# Minibinder design against a DUF3303 domain-containing protein from the Terrabacteria group

Target sequence: MLFHVTHIHSPETCPAHDPEQARATFGKILGSAEEIGVKLVGAWVDGPAHTAYFVVETDSAEKLFDLFYPALDIASAEISPVEDTLALFKRRFAEQKG

Starting binder sequence: GRRSVYVFRFRLPAGSPNAPPRAAAAGADVVITARLIFDGDRLLSLSFTPPGARPPPSRFRPEDDEEFLDLLEAEVTEAQFRRFLRALRRR

The predicted pose of the binder on its target:
Amino acid sequence: MLFHVTHIHSPETCPAHDPEQARATFGKILGSAEEIGVKLVGAWVDGPAHTAYFVVETDSAEKLFDLFYPALDIASAEISPVEDTLALFKRRFAEQKG
Amino acid sequence: GRRSVYVFRFRLPAGSPNAPPRAAAAGADVVITARLIFDGDRLLSLSFTPPGARPPPSRFRPEDDEEFLDLLEAEVTEAQFRRFLRALRRR
Repeated sequence: MLFHVTHIHSPETCPAHDPEQARATFGKILGSAEEIGVKLVGAWVDGPAHTAYFVVETDSAEKLFDLFYPALDIASAEISPVEDTLALFKRRFAEQKG
Repeated sequence: GRRSVYVFRFRLPAGSPNAPPRAAAAGADVVITARLIFDGDRLLSLSFTPPGARPPPSRFRPEDDEEFLDLLEAEVTEAQFRRFLRALRRR
């Protein structure tokens, strides 16, 4: 199952000014996905908004908790199931070429 | 469908070997609020909010939704919260 994640930290907790903290939080999230058994489909950051976006794949809510655990005290997260619309359209309709 | 909301509060203890960096550095427990929203057995939303943080904008407003039938709030241990999540694994 695919999940979209909106991950927001405050300017006061922003790891951008502390490389050790950035490694221990966002670095650990990105680096731990395979070991935890979560497929990391994509990860993006909007630095000015102090927001990161993730798309991950798992069938376990506990693994979602494990993945984001390193940042639980510095950021809020909203996690929702999503579907891959490109895959849906490829199965249903041929894409027209320009 | 029938919607339900679970709101759990649990502590990240300062002395835990796996404590997040802020809790470990502060030497104090941090209380996390976790919120789950379901439609029947289907998970619609899982959120985590640390103290003093604003939650991300939610697509769901349970207090305004007339289909919203159940609310449970509880203080739990992290282990109890993990057991709840594990039980959802095949839903």

All structures and outcomes described here are predictions from computer models, and none has been checked by experiment.

## 1. Ala53Met

Binder Ala53 sits in a loop and makes no lasting contact with the target. With methionine there, predicted binding is unchanged. The longer side chain reaches target Thr13, Ile74 and Ala75, but these contacts alone bring no clear gain, so the starting design remains the parent sequence.

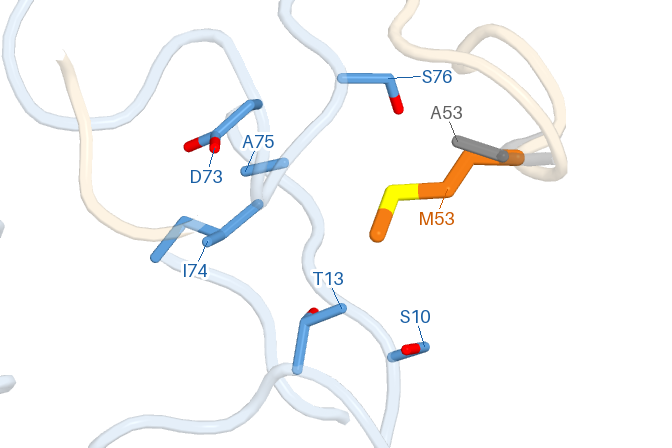
Ala53Met near target Thr13, Ile74 and Ala75, with the old side chain in gray, the new one in orange and target residues in blue. Each close-up shows one of several predicted models, with close polar atoms joined by dashes; some don't hold up in repeat predictions, and the text doesn't count them.

## 2. Arg59Pro

Arg59, in a binder loop, forms a hydrogen bond with target Ser80. The swap leaves predicted binding about the same and is not adopted. Proline loses the bond and adds nothing in its place, which suggests that this polar contact is worth little.

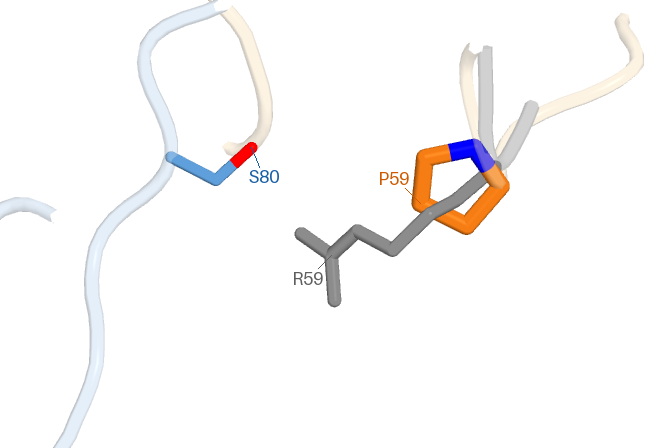
Arg59Pro beside target Ser80.

## 3. Pro21Ala

The binder's loop residue Pro21 rests against Thr25 in a target helix. Predicted binding is essentially unchanged, and the parent sequence stands. Alanine no longer reaches the threonine, so this contact seems dispensable.

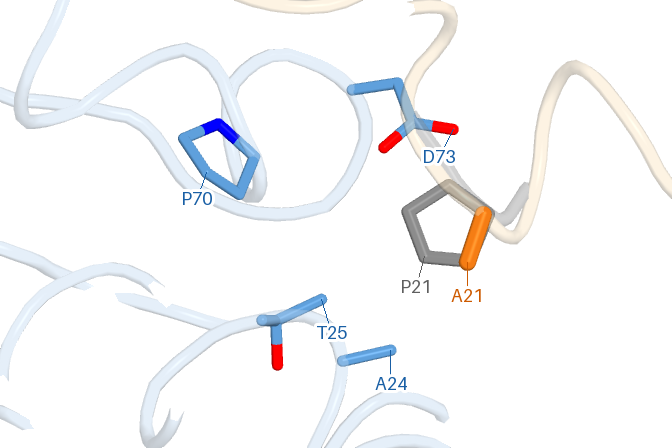
Pro21Ala with target Ala24, Thr25, Pro70 and Asp73.

## 4. Ser45Val + Ser47Trp + Phe48Tyr

These swaps all fall in the binder's third strand. Ser45 hydrogen-bonds to target Glu78, and Ser47 lies against the same residue. Phe48 contacts target Phe65, Leu72 and Ile79 while its backbone pairs with target Ala77.

Predicted binding is sharply reduced, and the mutant is discarded. The binder shifts, none of the new residues holds a contact, and binder Leu46 loses its backbone bond to target Ile79. A hydroxyl entering a hydrophobic patch, a bulky tryptophan at 47 or the missing serine bond could each upset the strand pairing.

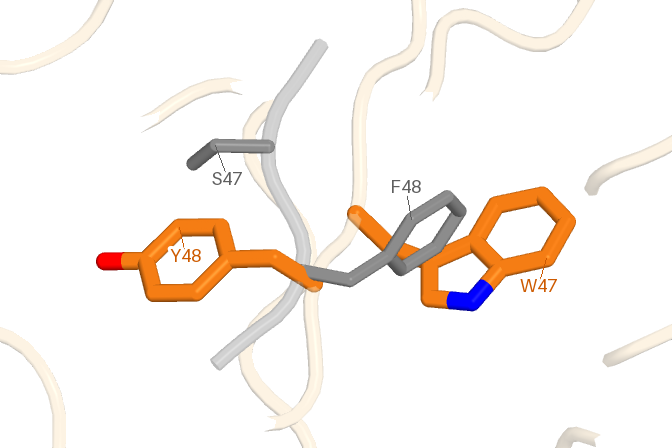
Phe48Tyr and Ser47Trp, with the old binder superimposed on the new pose and no target residue near enough to show.

## 5. Arg91Ala

Arg91 ends the binder chain and has no stable partner on the target. Predicted binding holds level, so the swap is not kept. Alanine touches target Met1, but a small contact at a chain end probably adds little.

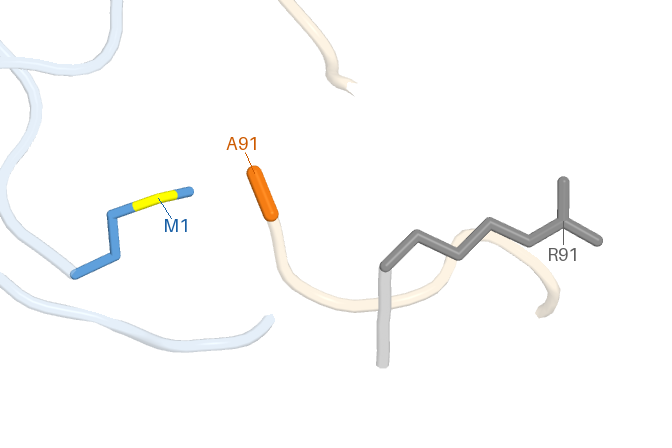
Arg91Ala near target Met1, with the old binder superimposed on the new pose.

## 6. Leu44Ser + Pro50Ala + Leu85Phe

On the binder, strand residue Leu44 grazes target Ile79, Ser80 and Pro81, and loop residue Pro50 lies against target Asp73, Ala75 and Ser76. Leu85, in the second helix, meets target Ala61, Glu62 and Phe65.

This mutant has reduced predicted binding and is dropped. Ala50 retains only Asp73, Ser44 loses touch with Ile79, and Phe85 finds the same partners as leucine. Thinner packing around position 50 is a plausible cause, though no swap is tested alone.

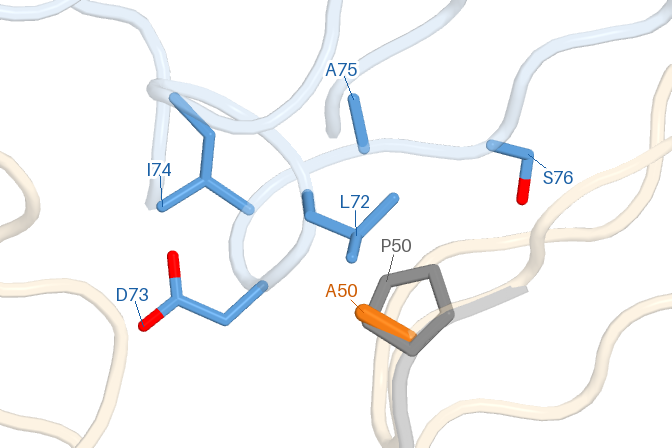
Pro50Ala beside target Leu72 through Ser76.

## 7. Pro20Arg + Pro50Gln + Pro56Leu

Three binder loop prolines change together. Pro20 touches target Tyr69 and Asp73, Pro50 covers target Asp73, Ala75 and Ser76, and Pro56 lies over target Ile8 and Ser76 through Glu78.

Predicted binding is little changed, and the parent sequence stays. Gln50 hydrogen-bonds to target Ser76 and to the backbone of Leu72 and Ala75. Leu56 keeps the proline's partners, while Arg20 trades its own for target Ile74, and binder Arg54 loses a backbone bond to target Ser76. Gains and losses may cancel.

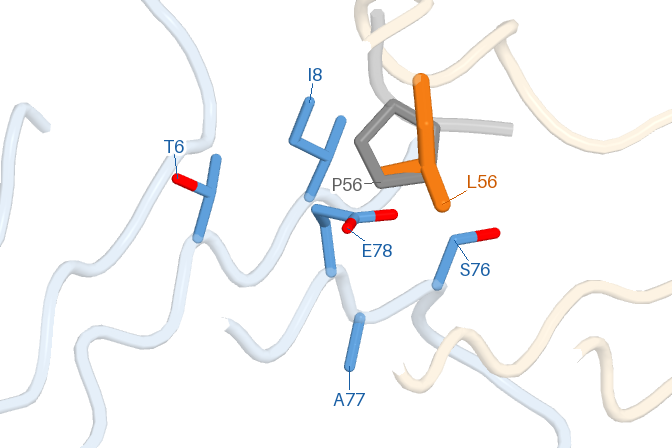
Pro56Leu with target Thr6, Ile8, Ser76, Ala77 and Glu78.

## 8. Val5Leu

Val5 lies in the binder's first strand, out of contact with the target. The swap makes no real difference to predicted binding and is set aside. Leucine does not reach the target either.

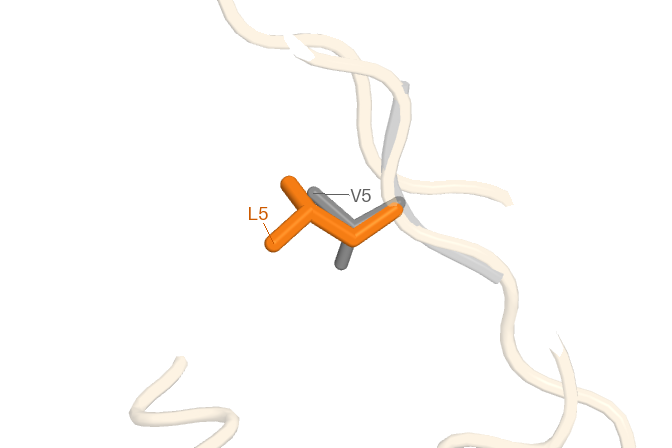
Val5Leu, with no target residue near enough to show.

## 9. Ala53Met + Pro56Ala + Phe60Tyr

All three positions are in the loop after the binder's third strand. Ala53 and Phe60 have no regular target partners, whereas Pro56 contacts target Ile8 and Ser76 through Glu78.

Predicted binding is improved, and this mutant becomes the parent sequence. Met53 lies against target His9, Ile74 and Ala75, and Tyr60 brushes target Glu78. Ala56 gives up target Ile8, which binder Pro57 takes over. Elsewhere, binder Phe10 gains target Leu72 and binder Ile32 gains target Asp73. Since Ala53Met alone was neutral, the gain appears to need at least one of the other swaps, perhaps because losing a rigid proline lets the loop settle differently.

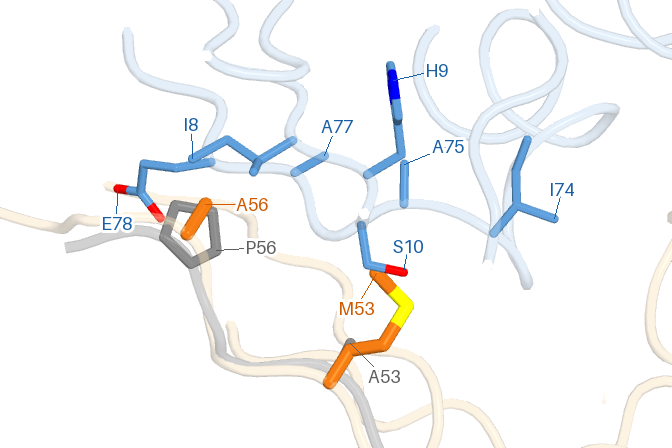
Pro56Ala and Ala53Met with target Ile8, His9, Ile74, Ala75, Ala77 and Glu78.

## 10. Phe81Tyr + Leu85Met + Arg89Tyr

Phe81 and Leu85 in the binder's second helix both press on target Phe65, and Leu85 also meets target Ala61 and Glu62. Just past the helix, Arg89 skims target Asp59.

The combination reduces predicted binding and is not carried forward. Tyr81 still touches Phe65 and Tyr89 spreads over target Asp59, Ser60 and Ala61, but Met85 loses Phe65. Poorer hydrophobic cover of that ring may outweigh the added contacts, and removing a positive charge near an aspartate could also matter.

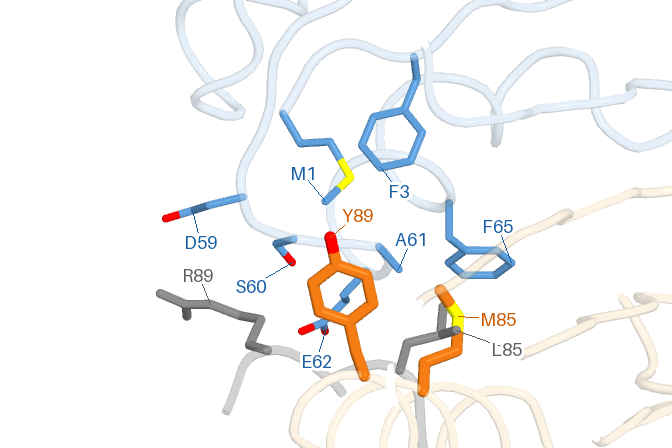
Arg89Tyr and Leu85Met near target Asp59 through Glu62 and Phe65, with the old binder superimposed on the new pose.

## 11. Arg83Glu

Arg83 is in the binder's second helix but does not engage the target. Predicted binding is unchanged, and the parent sequence is retained. Glutamate makes no contact either, which probably explains why reversing the charge is tolerated.

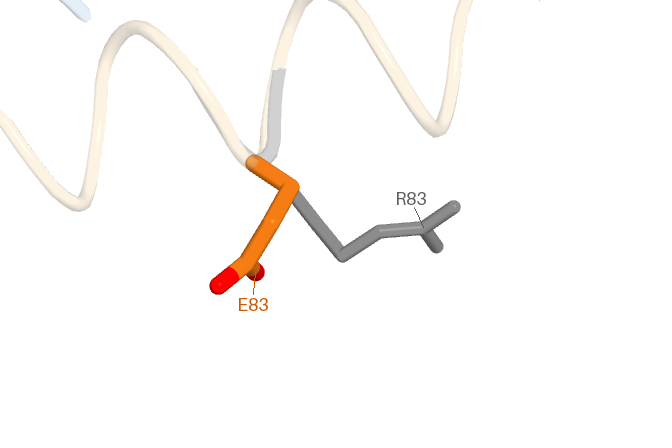
Arg83Glu, with no target residue near enough to show.

## 12. Leu12Met + Phe48Arg + Arg82Asn

Binder loop residue Leu12 touches target Tyr69 and Leu72, and Phe48 sits among target Phe65, Leu72 and Ile79. In the binder's second helix, Arg82 leans on target Phe65 and forms a salt bridge with target Asp66.

Predicted binding is greatly reduced, and the mutant is rejected. No reliable model of the complex emerges, so its contacts cannot be read. Placing a charged arginine among hydrophobic residues is a likely problem, although asparagine also cannot form the salt bridge and the swaps are not separated.

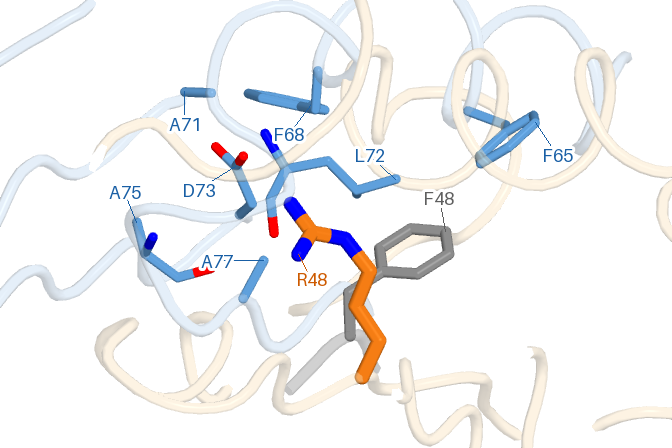
Phe48Arg near target Phe65, Phe68, Leu72 and Ala77, with the mutant superimposed on the parent's pose.

## 13. Phe48Trp

Here binder Phe48 changes alone, with target Phe65, Leu72 and Ile79 around its ring and its backbone bonded to target Ala77. The result is improved predicted binding, and the mutant is the new parent sequence.

Tryptophan keeps all those interactions and adds packing against target Phe68 and Ala77. Binder Met53 also reaches target Thr13, while binder Leu12 exchanges target Tyr69 for Asp73. The gain belongs to this single swap, most likely because the larger ring fills the hydrophobic pocket more completely without disturbing the strand pairing.

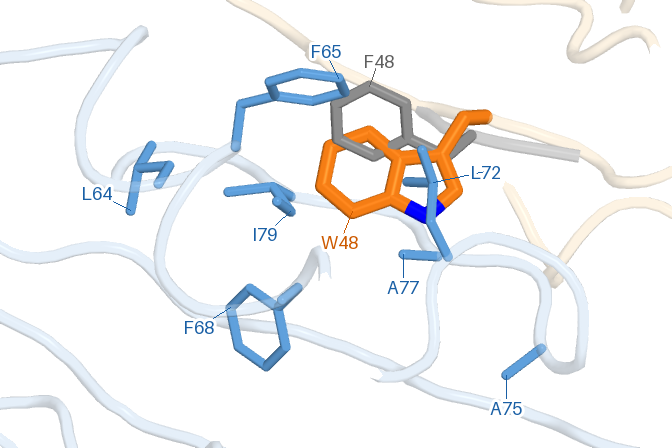
Phe48Trp among target Leu64, Phe65, Phe68, Leu72, Ala77 and Ile79.

## 14. Leu44Met + Leu46Ile + Pro55Tyr

Binder Leu46 meets target Ile79 through both its side chain and a backbone hydrogen bond. Leu44 only grazes target Ile79 through Pro81, and loop residue Pro55 lightly touches target Ser76.

Predicted binding is reduced, so the parent sequence is kept. Ile46 preserves the backbone bond but loses the side-chain packing, while Met44 and Tyr55 remain marginal. Binder Pro21 also loses target Thr25 and Ile74. Isoleucine branches closer to the backbone and may fit less well than leucine, but its share of the loss is uncertain.

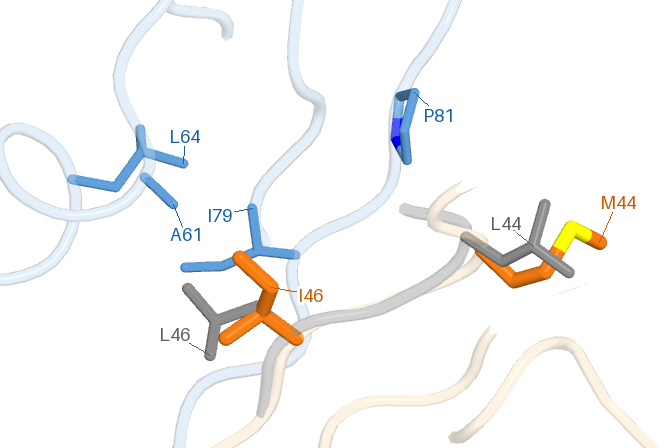
Leu46Ile and Leu44Met with target Ala61, Leu64, Ile79 and Pro81.

## 15. Ala23Asn + Ser45Ile + Trp48Ile

The backbone of binder loop residue Ala23 hydrogen-bonds to target Asp73, and Ser45 bonds to target Glu78. Trp48 occupies the pocket lined by target Phe65, Phe68, Leu72, Ala77 and Ile79.

A large reduction in predicted binding follows, and the mutant is dropped. Ile48 keeps the backbone pairing, but its side chain reaches only Leu72. Ile45 touches Glu78 without a hydrogen bond, and both Asn23 and binder Arg22 lose their bonds to Asp73. An underfilled pocket and a loosened loop probably both contribute.

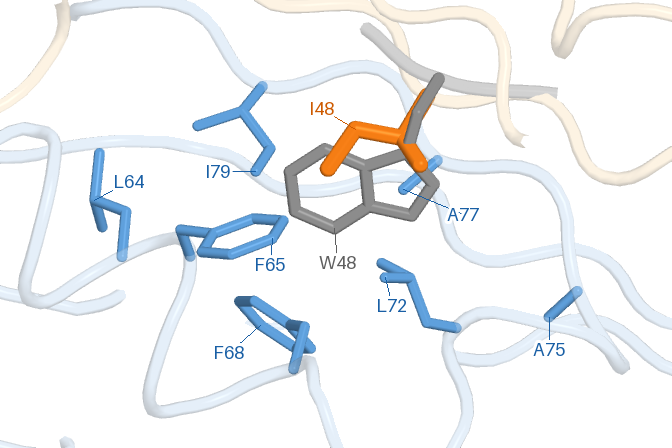
Trp48Ile among target Phe65, Phe68, Leu72, Ala77 and Ile79.

## 16. Trp48Phe + Pro55Gly + Ala56Pro

Binder positions 48 and 56 return to their starting residues, and Pro55 becomes glycine. In the parent sequence, Trp48 reaches target Phe68 within its pocket, Pro55 skims target Ser76, and Ala56 lies along target Ser76 through Glu78.

With these swaps predicted binding is reduced, and none is kept. Phe48 gives up packing on Phe68 and Ala77, and Gly55 stays marginal. Pro56 adds target Thr6 and Ile8, evidently without making up the difference. The loss fits the earlier advantage of tryptophan, though the loop swaps may also play a part.

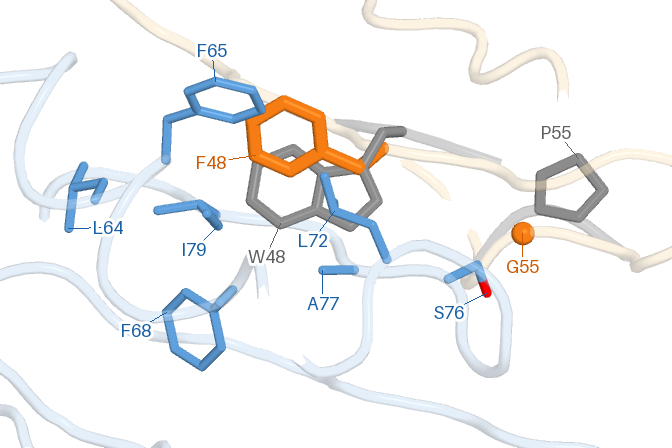
Trp48Phe and Pro55Gly with target Phe65, Phe68, Leu72, Ser76, Ala77 and Ile79.

## 17. Val76Ile

Val76 is a binder loop residue that stays clear of the target. Predicted binding is effectively unchanged, and the swap is not adopted. Isoleucine likewise makes no contact.

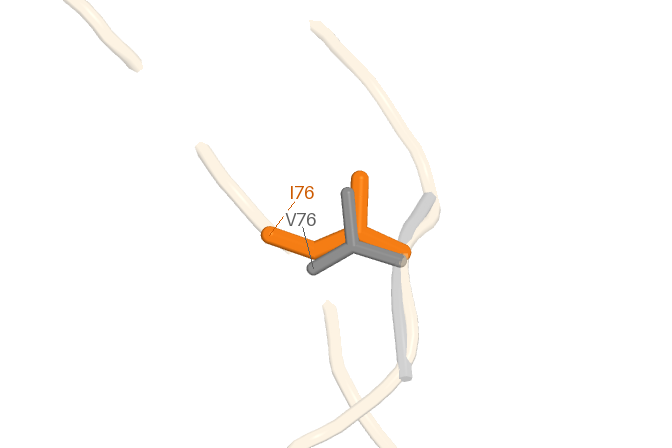
Val76Ile, with no target residue near enough to show.

## The final design and what the target favors

The best design is mutant 13, which carries Phe48Trp + Ala53Met + Pro56Ala + Phe60Tyr. Its predicted binding is improved over the start, and its interface is modelled with confidence.

Final binder sequence: GRRSVYVFRFRLPAGSPNAPPRAAAAGADVVITARLIFDGDRLLSLSWTPPGMRPAPSRYRPEDDEEFLDLLEAEVTEAQFRRFLRALRRR

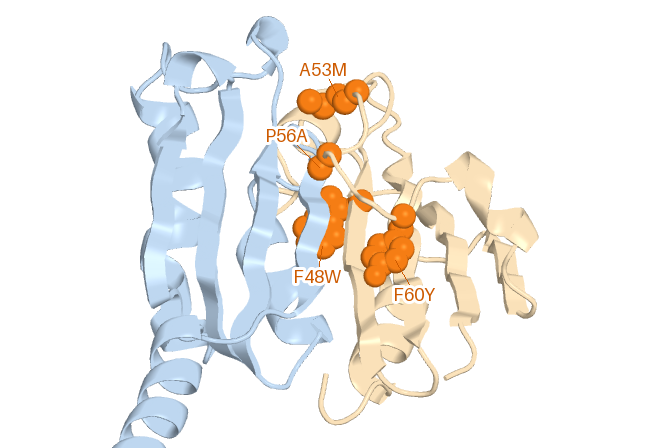
The final complex, with the target in pale blue, the binder in pale orange and the side chains that differ from the start as orange spheres.

The predictions favor a binder strand that pairs with target Ala77 and Ile79 and places a large aromatic side chain against target Phe65, Phe68 and Leu72. At binder position 48, tryptophan outperforms phenylalanine. Tyrosine, arginine and isoleucine appear there only in combined mutants, all with sharply reduced predicted binding. The best design retains Leu46 against target Ile79 and Ser45 bonded to target Glu78.

Around that core, the models favor hydrophobic cover of target Phe65 by binder Phe10, Phe81 and Leu85, with salt bridges from binder Arg82 and Arg86 to target Asp66 and Glu62. The backbone of binder Arg22 and Ala23 holds target Asp73. None of these is tested in isolation, so they are best treated as features to preserve. Binder Met53, Ala56 and Tyr60 are favored as a set.

The changes to avoid, on this computed evidence, are those that shrink or charge the residue at 48, disrupt the strand pairing or uncover target Phe65. Single swaps at binder positions 5, 21, 59, 76, 83 and 91 are tolerated but bring no predicted gain.